# Designing a Helical Minibinder against a Gamma-Glutamylcyclotransferase Family Protein from *Kiloniella*

## The chemical problem of the site

The target is a gamma-glutamylcyclotransferase family protein from *Kiloniella*, and the binder is a 71-residue helical minibinder. The chosen site is chemically mixed. Leucines, an isoleucine and phenylalanines form greasy patches, acidic side chains lie among them, and several loops expose backbone groups that can hydrogen-bond. A binder must therefore cover the greasy surface without leaving the polar groups unsatisfied. Every structure and every outcome described here is computed, and none has been measured in the laboratory.

Target sequence: MPEKNTHDTTLPLFFFGSLMDQDVLEIVLGRSIDIQHFKQGVLLGYQCEREAKESYPVLIPSPGKQADVLIAETLSSDDIDRILFYETGEYDFVRFTLQKNGQEIAALGFATGEGIASSGQKWHLNIWQKKDKAVFLPLAKRFMEAYGKMTLPEALRLWDELVLEYDQDRTETGSSLAC

Starting binder sequence: MSEFLERAARWLRAFIMLAGNGLSAEGIEELLDEIDRAESPEELLRVIEKFRERAGRSPRYLERVLRREAR

Predicted structure:
């Protein structure tokens, strides 16, 4: 047998955005979820801020600040593949140190890529749930129906189209040409 | 191809780090190093096969995509 009983180097994954919403997580994982079975954590030294042009958050290094996170410790292979499809393979996973029950743990999270900018405004899940979720949820559902059916380039094009529809549906005035 | 390969490599690295239960730290790092050196879909597919043999798991969607590109 390999060295199974000496080391286990896999890390949990944490969420800081829409995947912290139970309905979104169920759509992405394709199964019923009790989000209370996931662990709560805190990422010190970062602030979750709204992306400059979109409604999703980005993590910004911010001394003295913190971000609340959801920690996923037991994901199946299919769960992982679905999450990676949902994130479109666009971001690197990097190691972070989280606080969980007052203890430091290592975990993987999505790094903010180059060219992604913060609006400077703090992102809050409850505000996103009130203002953005109702339009976002059907789009996420349509996107995840493509899981297992499209090539990677096709899925990336689909996501770009759905994001455009989402932006148009979200605006009260339909300011379609304003960016 | 190189942007596609970079995205596929990121996907595979993440999958191995998240799904590599039962492998040693050295075993994980060996596979990650192979991904970093990969220059083709075929090389990434070889990493997937090694991971399946050792961990009993694979990123089935990514594997299908890589097989299409390897043709």
């Amino acid at each position: 047998m390999p060295e199974k009983n000496t080391h286990d180097t896999t890390l949990p994954l944490f969420f800081f955005g829409s995947l912290m919403d139970q309905d979104v997580l169920e759509i992405v994982l394709g199964r019923s979820i009790d989000i209370q079975h996931f662990k709560q954590g805190v990422l010190l030294g970062y602030q979750c801020e709204r992306e400059a042009k979109e409604s999703y958050p980005v993590l910004i290094p911010s001394p003295g600040k913190q971000a609340d996170v959801l920690i996923a410790e037991t994901l199946s292979s299919d769960d992982i593949d679905r999450i990676l499809f949902y994130e479109t393979g666009e971001y690197d996973f990097v190691r972070f140190t989280l606080q969980k029950n007052g203890q430091e743990i290592a975990a993987l999270g999505f790094a903010t890529g180059e060219g992604i900018a913060s609006s400077g405004q703090k992102w809050h899940l409850n505000i996103w749930q009130k203002k953005d979720k109702a339009v976002f949820l059907p789009l996420a559902k349509r996107f995840m129906e493509a899981y297992g059916k499209m090539t990677l380039p096709e899925a990336l094009r689909l996501w770009d189209e759905l994001v455009l529809e989402y932006d148009q549906d979200r605006t009260e005035t339909g300011s379609s040409l304003a960016c | 191809m190189s942007e596609f390969l970079e995205r596929a490599a990121r996907w595979l690295r993440a999958f191995i780090m998240l799904a590599g239960n039962g492998l040693s730290a050295e075993g994980i790092e060996e596979l990650l190093d192979e991904i970093d050196r990969a220059e083709s879909p075929e090389e990434l597919l070889r990493v997937i096969e090694k991971f399946r043999e050792r961990a009993g798991r694979s990123p089935r969607y990514l594997e299908r995509v890589l097989r299409r590109e390897a043709r």

In the starting model, helix 1 of the binder supplies most of the interface. W11, F15 and L18 cover greasy target residues such as L84, I80 and L13, while R7 and R10 face the acidic E90 and D92. Helix 4 adds Y61, V65 and R68 near the target's 147–151 loop. Each mutant below is compared with the best design so far.

## R7I

Where R7I is made, this binder's predicted affinity climbs. R7 lies on helix 1, where its side chain forms a salt bridge with target E90, hydrogen-bonds to the backbone of T88 and lies against L156. I7 gives up all of these contacts and rests on L152 instead. Elsewhere, the backbone of binder R60 gains a hydrogen bond to D81, and Y61 now touches D81 as well. A likely reason is that a greasy side chain suits the leucine surface here, enough to outweigh the lost charge pairing. The mutation is carried forward.

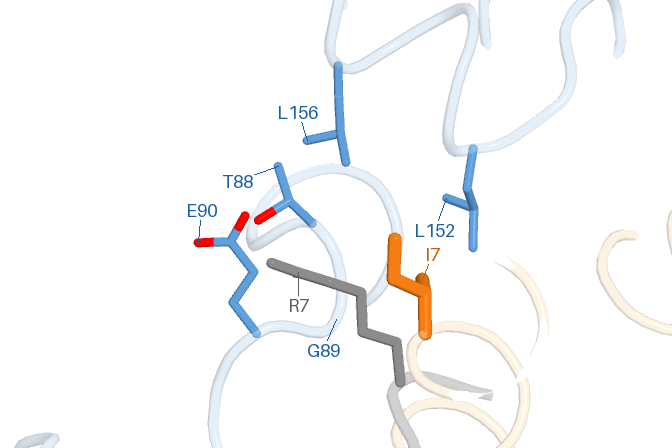
Close-up of R7I, with the old side chain in gray, the new one in orange and target residues T88, G89, E90, L152 and L156 in blue. Each close-up shows one of several predicted models, with close polar atoms joined by dashes; only those that persist from model to model count as bonds in the text.

## F4Y

For binding to the target, F4Y is predicted to be neutral. F4 sits near the start of helix 1 and packs against target P153. Y4 keeps that contact, and its added hydroxyl finds no partner on the target. Since both residues are aromatic and similar in size, the preserved packing probably accounts for the unchanged prediction. The best design so far keeps F4.

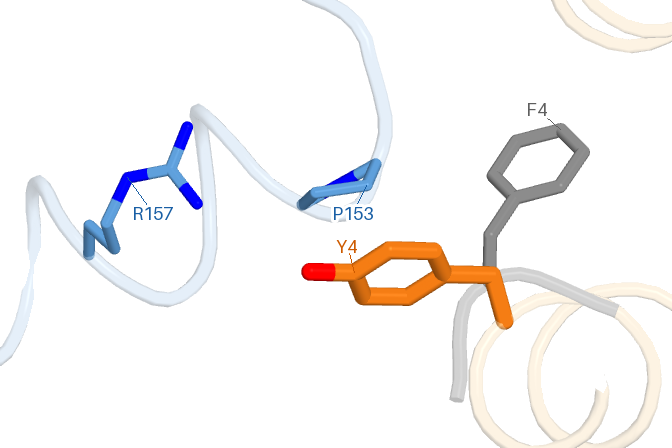
Close-up of F4Y beside target residues P153 and R157.

## F15M

F15M, compared with the best design so far, is predicted to reduce affinity for the target strongly. F15 lies in the middle of helix 1, where its ring covers S77, I80 and D81 of the target. With M15 the modelling no longer settles on a reliable binding arrangement, so there are no new contacts to compare. Methionine is greasy too, but it is flexible and lacks a flat ring, which may make it a poor substitute on this surface. F15 stays.

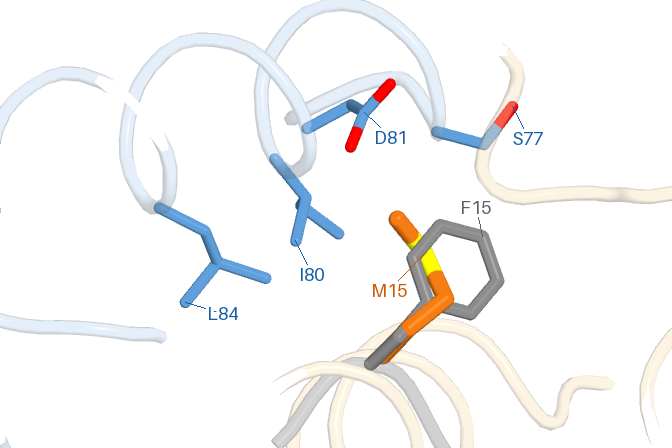
Close-up of F15M with target residues S77, I80, D81 and L84.

## R10M + L62Q

Scoring of R10M + L62Q against the target places it far below the best design so far, as a prediction. R10, on helix 1, forms a salt bridge with target D92. L62, on helix 4, makes only marginal contact with D81. The double mutant yields no dependable model of the complex. Methionine cannot pair with an acid, so the loss of charge at position 10 may contribute, but the two mutations arrive together and their effects cannot be separated. Neither is kept.

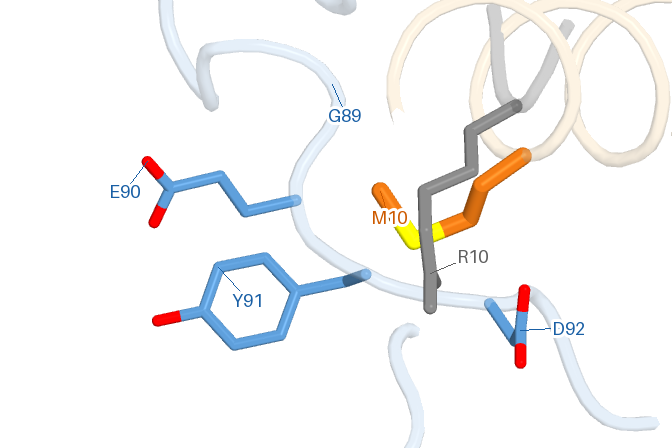
Close-up of R10M, laid onto the earlier design's pose, with target residues G89, E90, Y91 and D92.

## P59R

Where P59R is made, this binder's predicted affinity slips sharply. P59 is in the loop leading into helix 4 and lies at the margin of the interface, near target D81. The mutant again gives no trustworthy placement on the target. An arginine close to an aspartate might look favorable on charge alone, so the contacts do not explain this result. One possibility is that the loop needs proline's rigidity, though the model does not show this directly. P59 is retained.

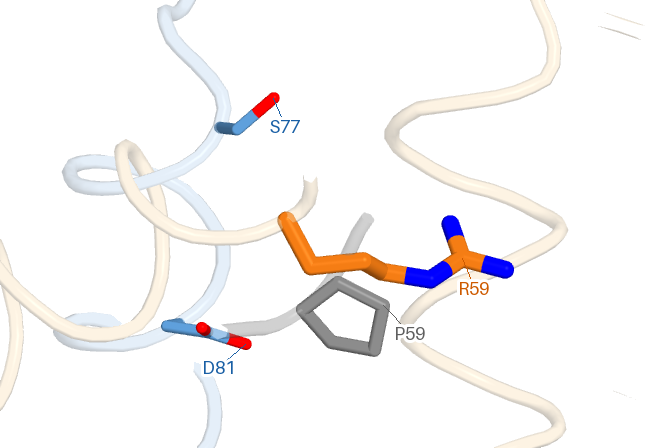
Close-up of P59R, laid onto the earlier design's pose, with target residues S77 and D81.

## M17L + V65S

For binding to the target, M17L + V65S is predicted to be beneficial. M17 sits on helix 1 against target L108. L17 keeps that contact and adds L11, with a hydrogen bond between the two backbones. V65, on helix 4, packs against T151, whereas the side chain of S65 hydrogen-bonds to the backbone of L152.

Neighboring residues shift as well. R10 gains a hydrogen bond to the backbone of G89, and Y61 gains one to the backbone of L152 and packs on M150, while losing its packing on D81. Greasy packing at position 17 and a small polar group at position 65 both look compatible with their surroundings, but this mutant cannot show which mutation matters more. Both are carried forward.

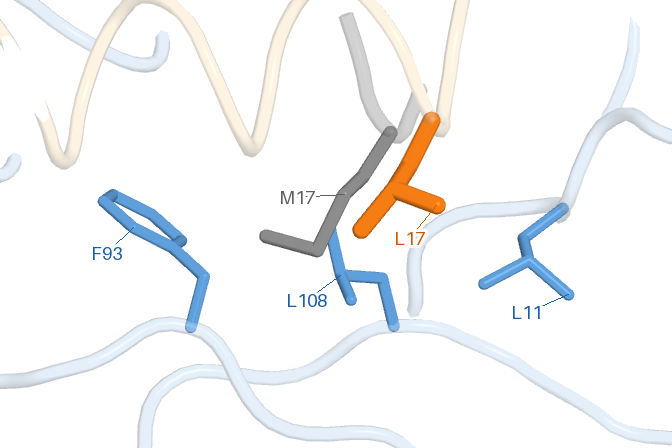
Close-up of M17L with target residues L11, F93 and L108.

## Y61F

Y61F, compared with the best design so far, is predicted to reduce affinity for the target. Y61 is on helix 4. Its side chain hydrogen-bonds to the backbone of M150 and L152 and packs on F85, Y147, G148 and M150, while its own backbone hydrogen-bonds to D81. F61 still packs on F85 and Y147, and also reaches T151 and L152, but all of those hydrogen bonds disappear. The mutation removes only a hydroxyl, so the loss of its polar contacts with the loop is the likeliest cause. Y61 remains.

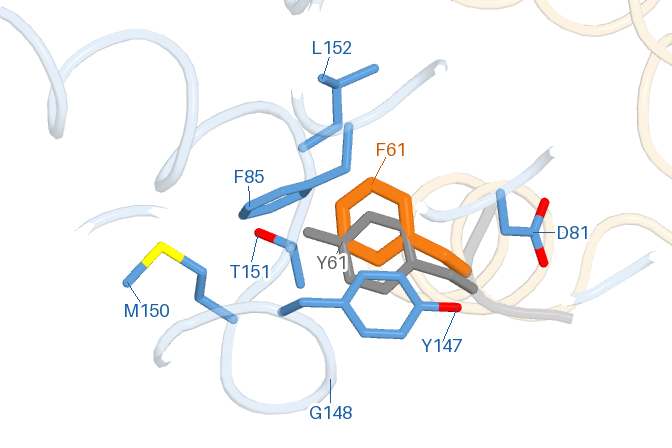
Close-up of Y61F with target residues D81, F85, Y147, G148, M150, T151 and L152.

## N21H + R68Y

Scoring of N21H + R68Y against the target places it level with the best design so far, as a prediction. N21, in the loop after helix 1, packs on T6 and T10. H21 turns to D8 instead, packing on it and forming a hydrogen bond. R68, toward the end of helix 4, touches T151 and forms a salt bridge with E154. Y68 keeps only the T151 contact, and Y61 gains packing on L152. The new contact with D8 may offset the lost salt bridge, although the pair could also hide two small effects. The best design so far is unchanged.

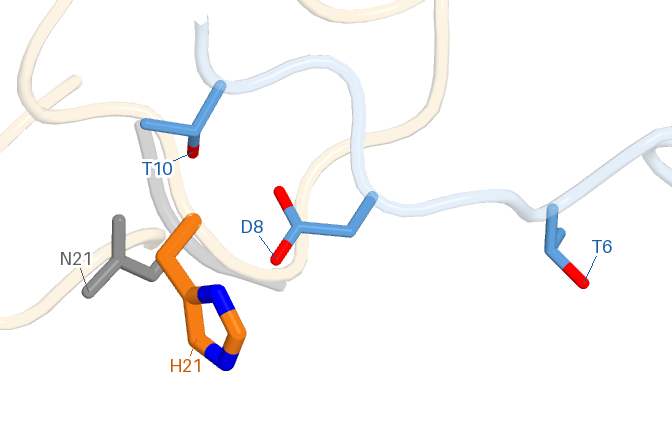
Close-up of N21H with target residues T6, D8 and T10.

## S65T

Where S65T is made, this binder's predicted affinity slips. S65 is the helix 4 residue whose side chain hydrogen-bonds to the backbone of L152. T65 also carries a hydroxyl, yet it holds no lasting contact with the target. The difference between the two is one methyl group, so the extra bulk probably hinders the approach to the loop. Serine is kept.

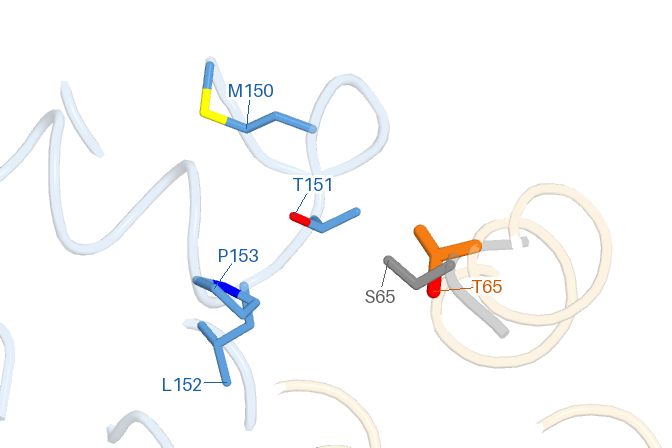
Close-up of S65T with target residues M150, T151, L152 and P153.

## I28K

For binding to the target, I28K is predicted to be detrimental. I28 is on helix 2, at the edge of the interface, where it comes only loosely near T9. K28 gains a hydrogen bond to the backbone of T9. In addition, N21 gains hydrogen bonds to T10 and I7 packs on G89. The contacts all point toward improvement and so do not explain the decline. The result is a useful warning that extra hydrogen bonds in a model need not bring a better prediction. I28 is retained.

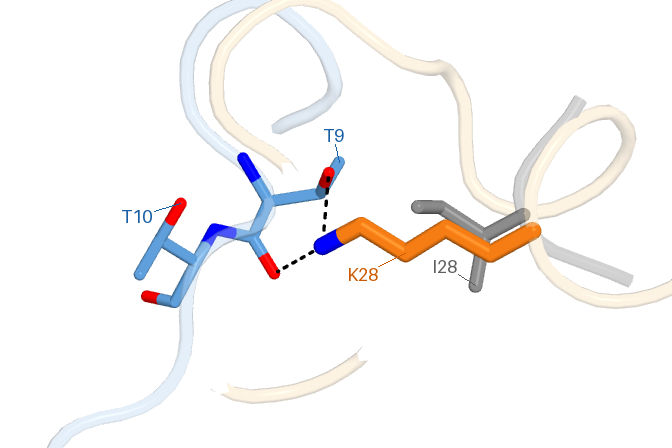
Close-up of I28K with target residues T9 and T10.

## R10Y

R10Y, compared with the best design so far, is predicted to reduce affinity for the target. R10 forms a salt bridge with D92, packs on it, and hydrogen-bonds to the backbone of G89. Y10 lies against Y91 and D92 but makes neither of the polar contacts. Tyrosine carries no positive charge, so it probably answers this acidic, loop-lined part of the target less well than arginine. R10 stays.

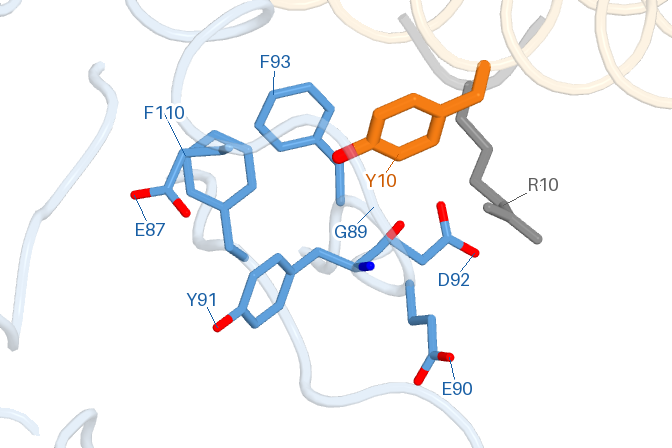
Close-up of R10Y with target residues E87, G89, E90, Y91, D92, F93 and F110.

## L18F

Scoring of L18F against the target places it far below the best design so far, as a prediction. L18 is near the end of helix 1 and packs on L13, I80 and L108. F18 keeps all three contacts and adds P12. The visible losses are elsewhere, since binder R57 no longer hydrogen-bonds to S77 or to the backbone of L75. The larger ring may fit only by shifting the binder slightly, at the expense of R57. Leucine is kept.

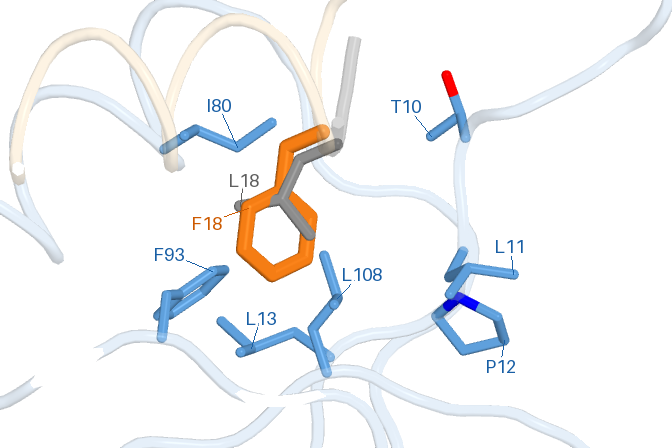
Close-up of L18F with target residues T10, L11, P12, L13, I80, F93 and L108.

## L18V

Where L18V is made, this binder's predicted affinity is preserved. The position is the same as in the previous mutant, but the side chain is now smaller than leucine. V18 still packs on L13 and I80 and no longer reaches L108, while Y61 gains packing on L152. The greasy character survives and no bulk is added, which probably explains why the change is tolerated. The best design so far keeps L18.

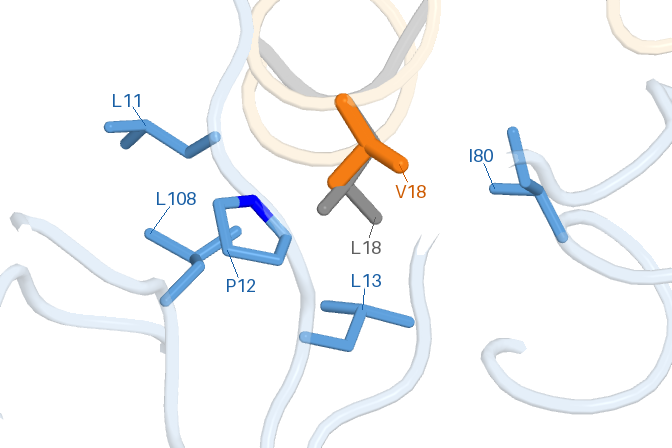
Close-up of L18V with target residues L11, P12, L13, I80 and L108.

## F15Y + G22K

For binding to the target, F15Y + G22K is predicted to be strongly detrimental. F15 packs on S77 and I80. Y15 still packs on I80 and hydrogen-bonds to S77. G22, in the loop after helix 1, barely meets T9, and K22 finds no stable partner on the target. Hydrogen bonds are lost elsewhere: from W11 to D81, from R57 to S77, and from the backbone of Y61 to D81. The added hydroxyl may disturb a greasy contact area, but the double mutant does not show which mutation is responsible. Both are dropped.

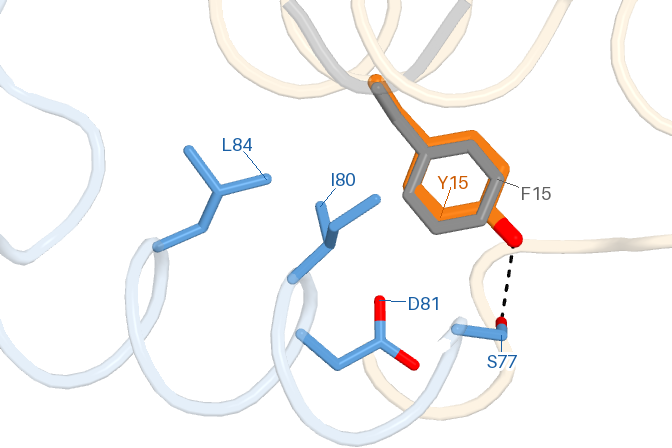
Close-up of F15Y with target residues S77, I80, D81 and L84.

## F15Y + S58Q

F15Y + S58Q, compared with the best design so far, is predicted to reduce affinity for the target strongly. Y15 again hydrogen-bonds to S77, and it packs on I80 and L84. S58, in the loop before helix 4, lies at the fringe near S77, and Q58 remains peripheral, near S77 and D81. I7 gains packing on G89, but W11 loses its hydrogen bond to D81, and R10 and R57 lose theirs to the backbone of G89 and L75. F15Y is common to this mutant and the previous one, as is the lost W11 contact. That makes the tyrosine a suspect, though it is never tested alone. F15 and S58 stay.

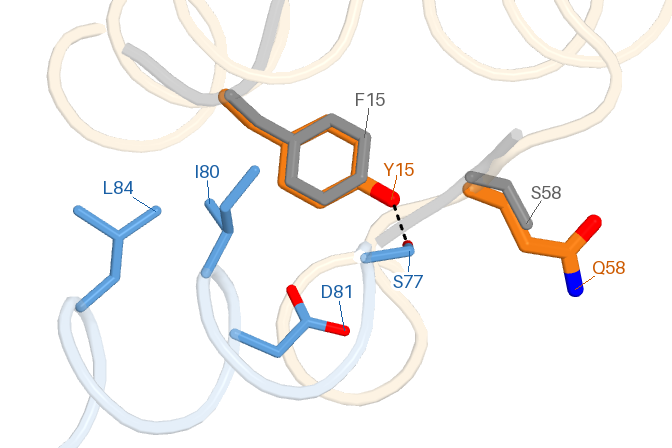
Close-up of F15Y + S58Q with target residues S77, I80, D81 and L84.

## R60E

Scoring of R60E against the target places it above the best design so far, as a prediction. R60 is at the start of helix 4, where its backbone, not its side chain, hydrogen-bonds to D81. E60 keeps that backbone contact, and its side chain makes no listed contact of its own. The salt bridge between R10 and D92 is lost. Putting a negative charge near D81 would not be an obvious improvement, and the contacts do not explain the gain. The mutation is carried forward.

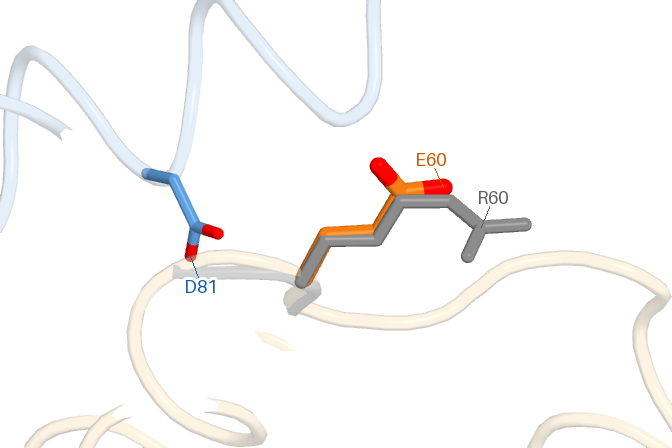
Close-up of R60E with target residue D81.

## Y61F + L62I

Where Y61F + L62I is made, this binder's predicted affinity slips. Y61 again loses its side-chain hydrogen bonds to the backbone of M150 and L152. F61 packs on F85, Y147, T151 and L152, and this time its backbone keeps the hydrogen bond to D81. L62 is marginal near D81, while I62 packs on L152, and R10 regains its salt bridge with D92. Despite these gains the mutant falls behind, which fits the earlier Y61F result and again suggests that the missing hydroxyl matters, although L62I may contribute. Neither mutation is kept.

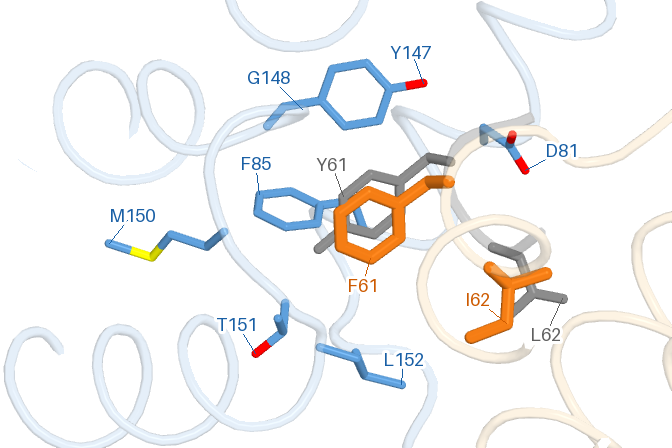
Close-up of Y61F + L62I with target residues D81, F85, Y147, G148, M150, T151 and L152.

## W11K

For binding to the target, W11K is predicted to be detrimental. W11, on helix 1, hydrogen-bonds to D81 and packs on D81, L84, F85 and L152. K11 keeps contact with L84 and L152 and hydrogen-bonds to the backbone of L84 and E87, but it loses D81 and F85. R10 regains its salt bridge with D92, F15 packs on L84, and Y61 hydrogen-bonds to the backbone of T151. These gains do not compensate, probably because lysine lacks the broad aromatic surface that tryptophan offers to this greasy patch. W11 remains.

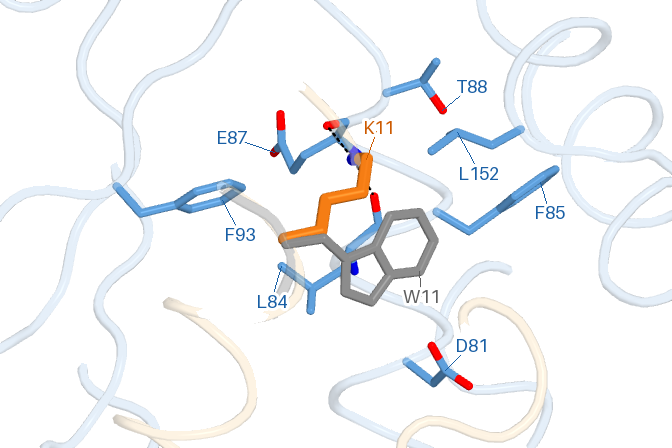
Close-up of W11K with target residues D81, L84, F85, E87, T88, F93 and L152.

## The final design

The best design overall is the one that carries R7I, M17L, V65S and R60E. It is predicted to bind far better than the starting design, and its modelled interface is well defined.

Final binder sequence: MSEFLEIAARWLRAFILLAGNGLSAEGIEELLDEIDRAESPEELLRVIEKFRERAGRSPEYLERSLRREAR

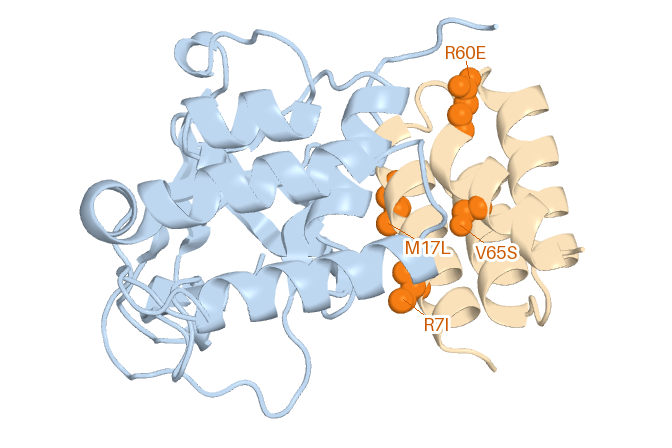
The whole final complex, with the target in pale blue, the binder in pale orange and the side chains that differ from the start shown as orange spheres.

## What this target wants from a binder

The predictions favor a greasy, aromatic face on helix 1. Position 11 calls for tryptophan, which covers L84, F85 and L152 and also hydrogen-bonds to D81; lysine is a poor replacement. Position 15 favors phenylalanine over methionine, and tyrosine looks risky there, although it is tried only alongside other mutations. Position 4 accepts either phenylalanine or tyrosine against P153.

Smaller greasy side chains suit the positions around them. Isoleucine at position 7 is favored over arginine, beside L152 and L156. Position 18 accepts leucine or valine against L13 and I80, but not the bulkier phenylalanine. Leucine at position 17 packs well on L108, though its benefit is never separated from that of V65S.

Polar groups appear to help where they meet the loops. Arginine at position 10 is preferred to tyrosine near G89, Y91 and D92, and methionine fails there in a double mutant. Its salt bridge with D92 is not indispensable, however, since R60E improves the prediction without it. On helix 4, tyrosine at position 61 is favored for its hydrogen bonds to the backbone of M150 and L152. Serine at position 65 is preferred to threonine, which suggests that space there is tight.

The predictions also advise against replacing P59 with arginine, and against judging a mutation by its new contacts alone. I28K gains a hydrogen bond and declines, while R60E improves without any visible new contact.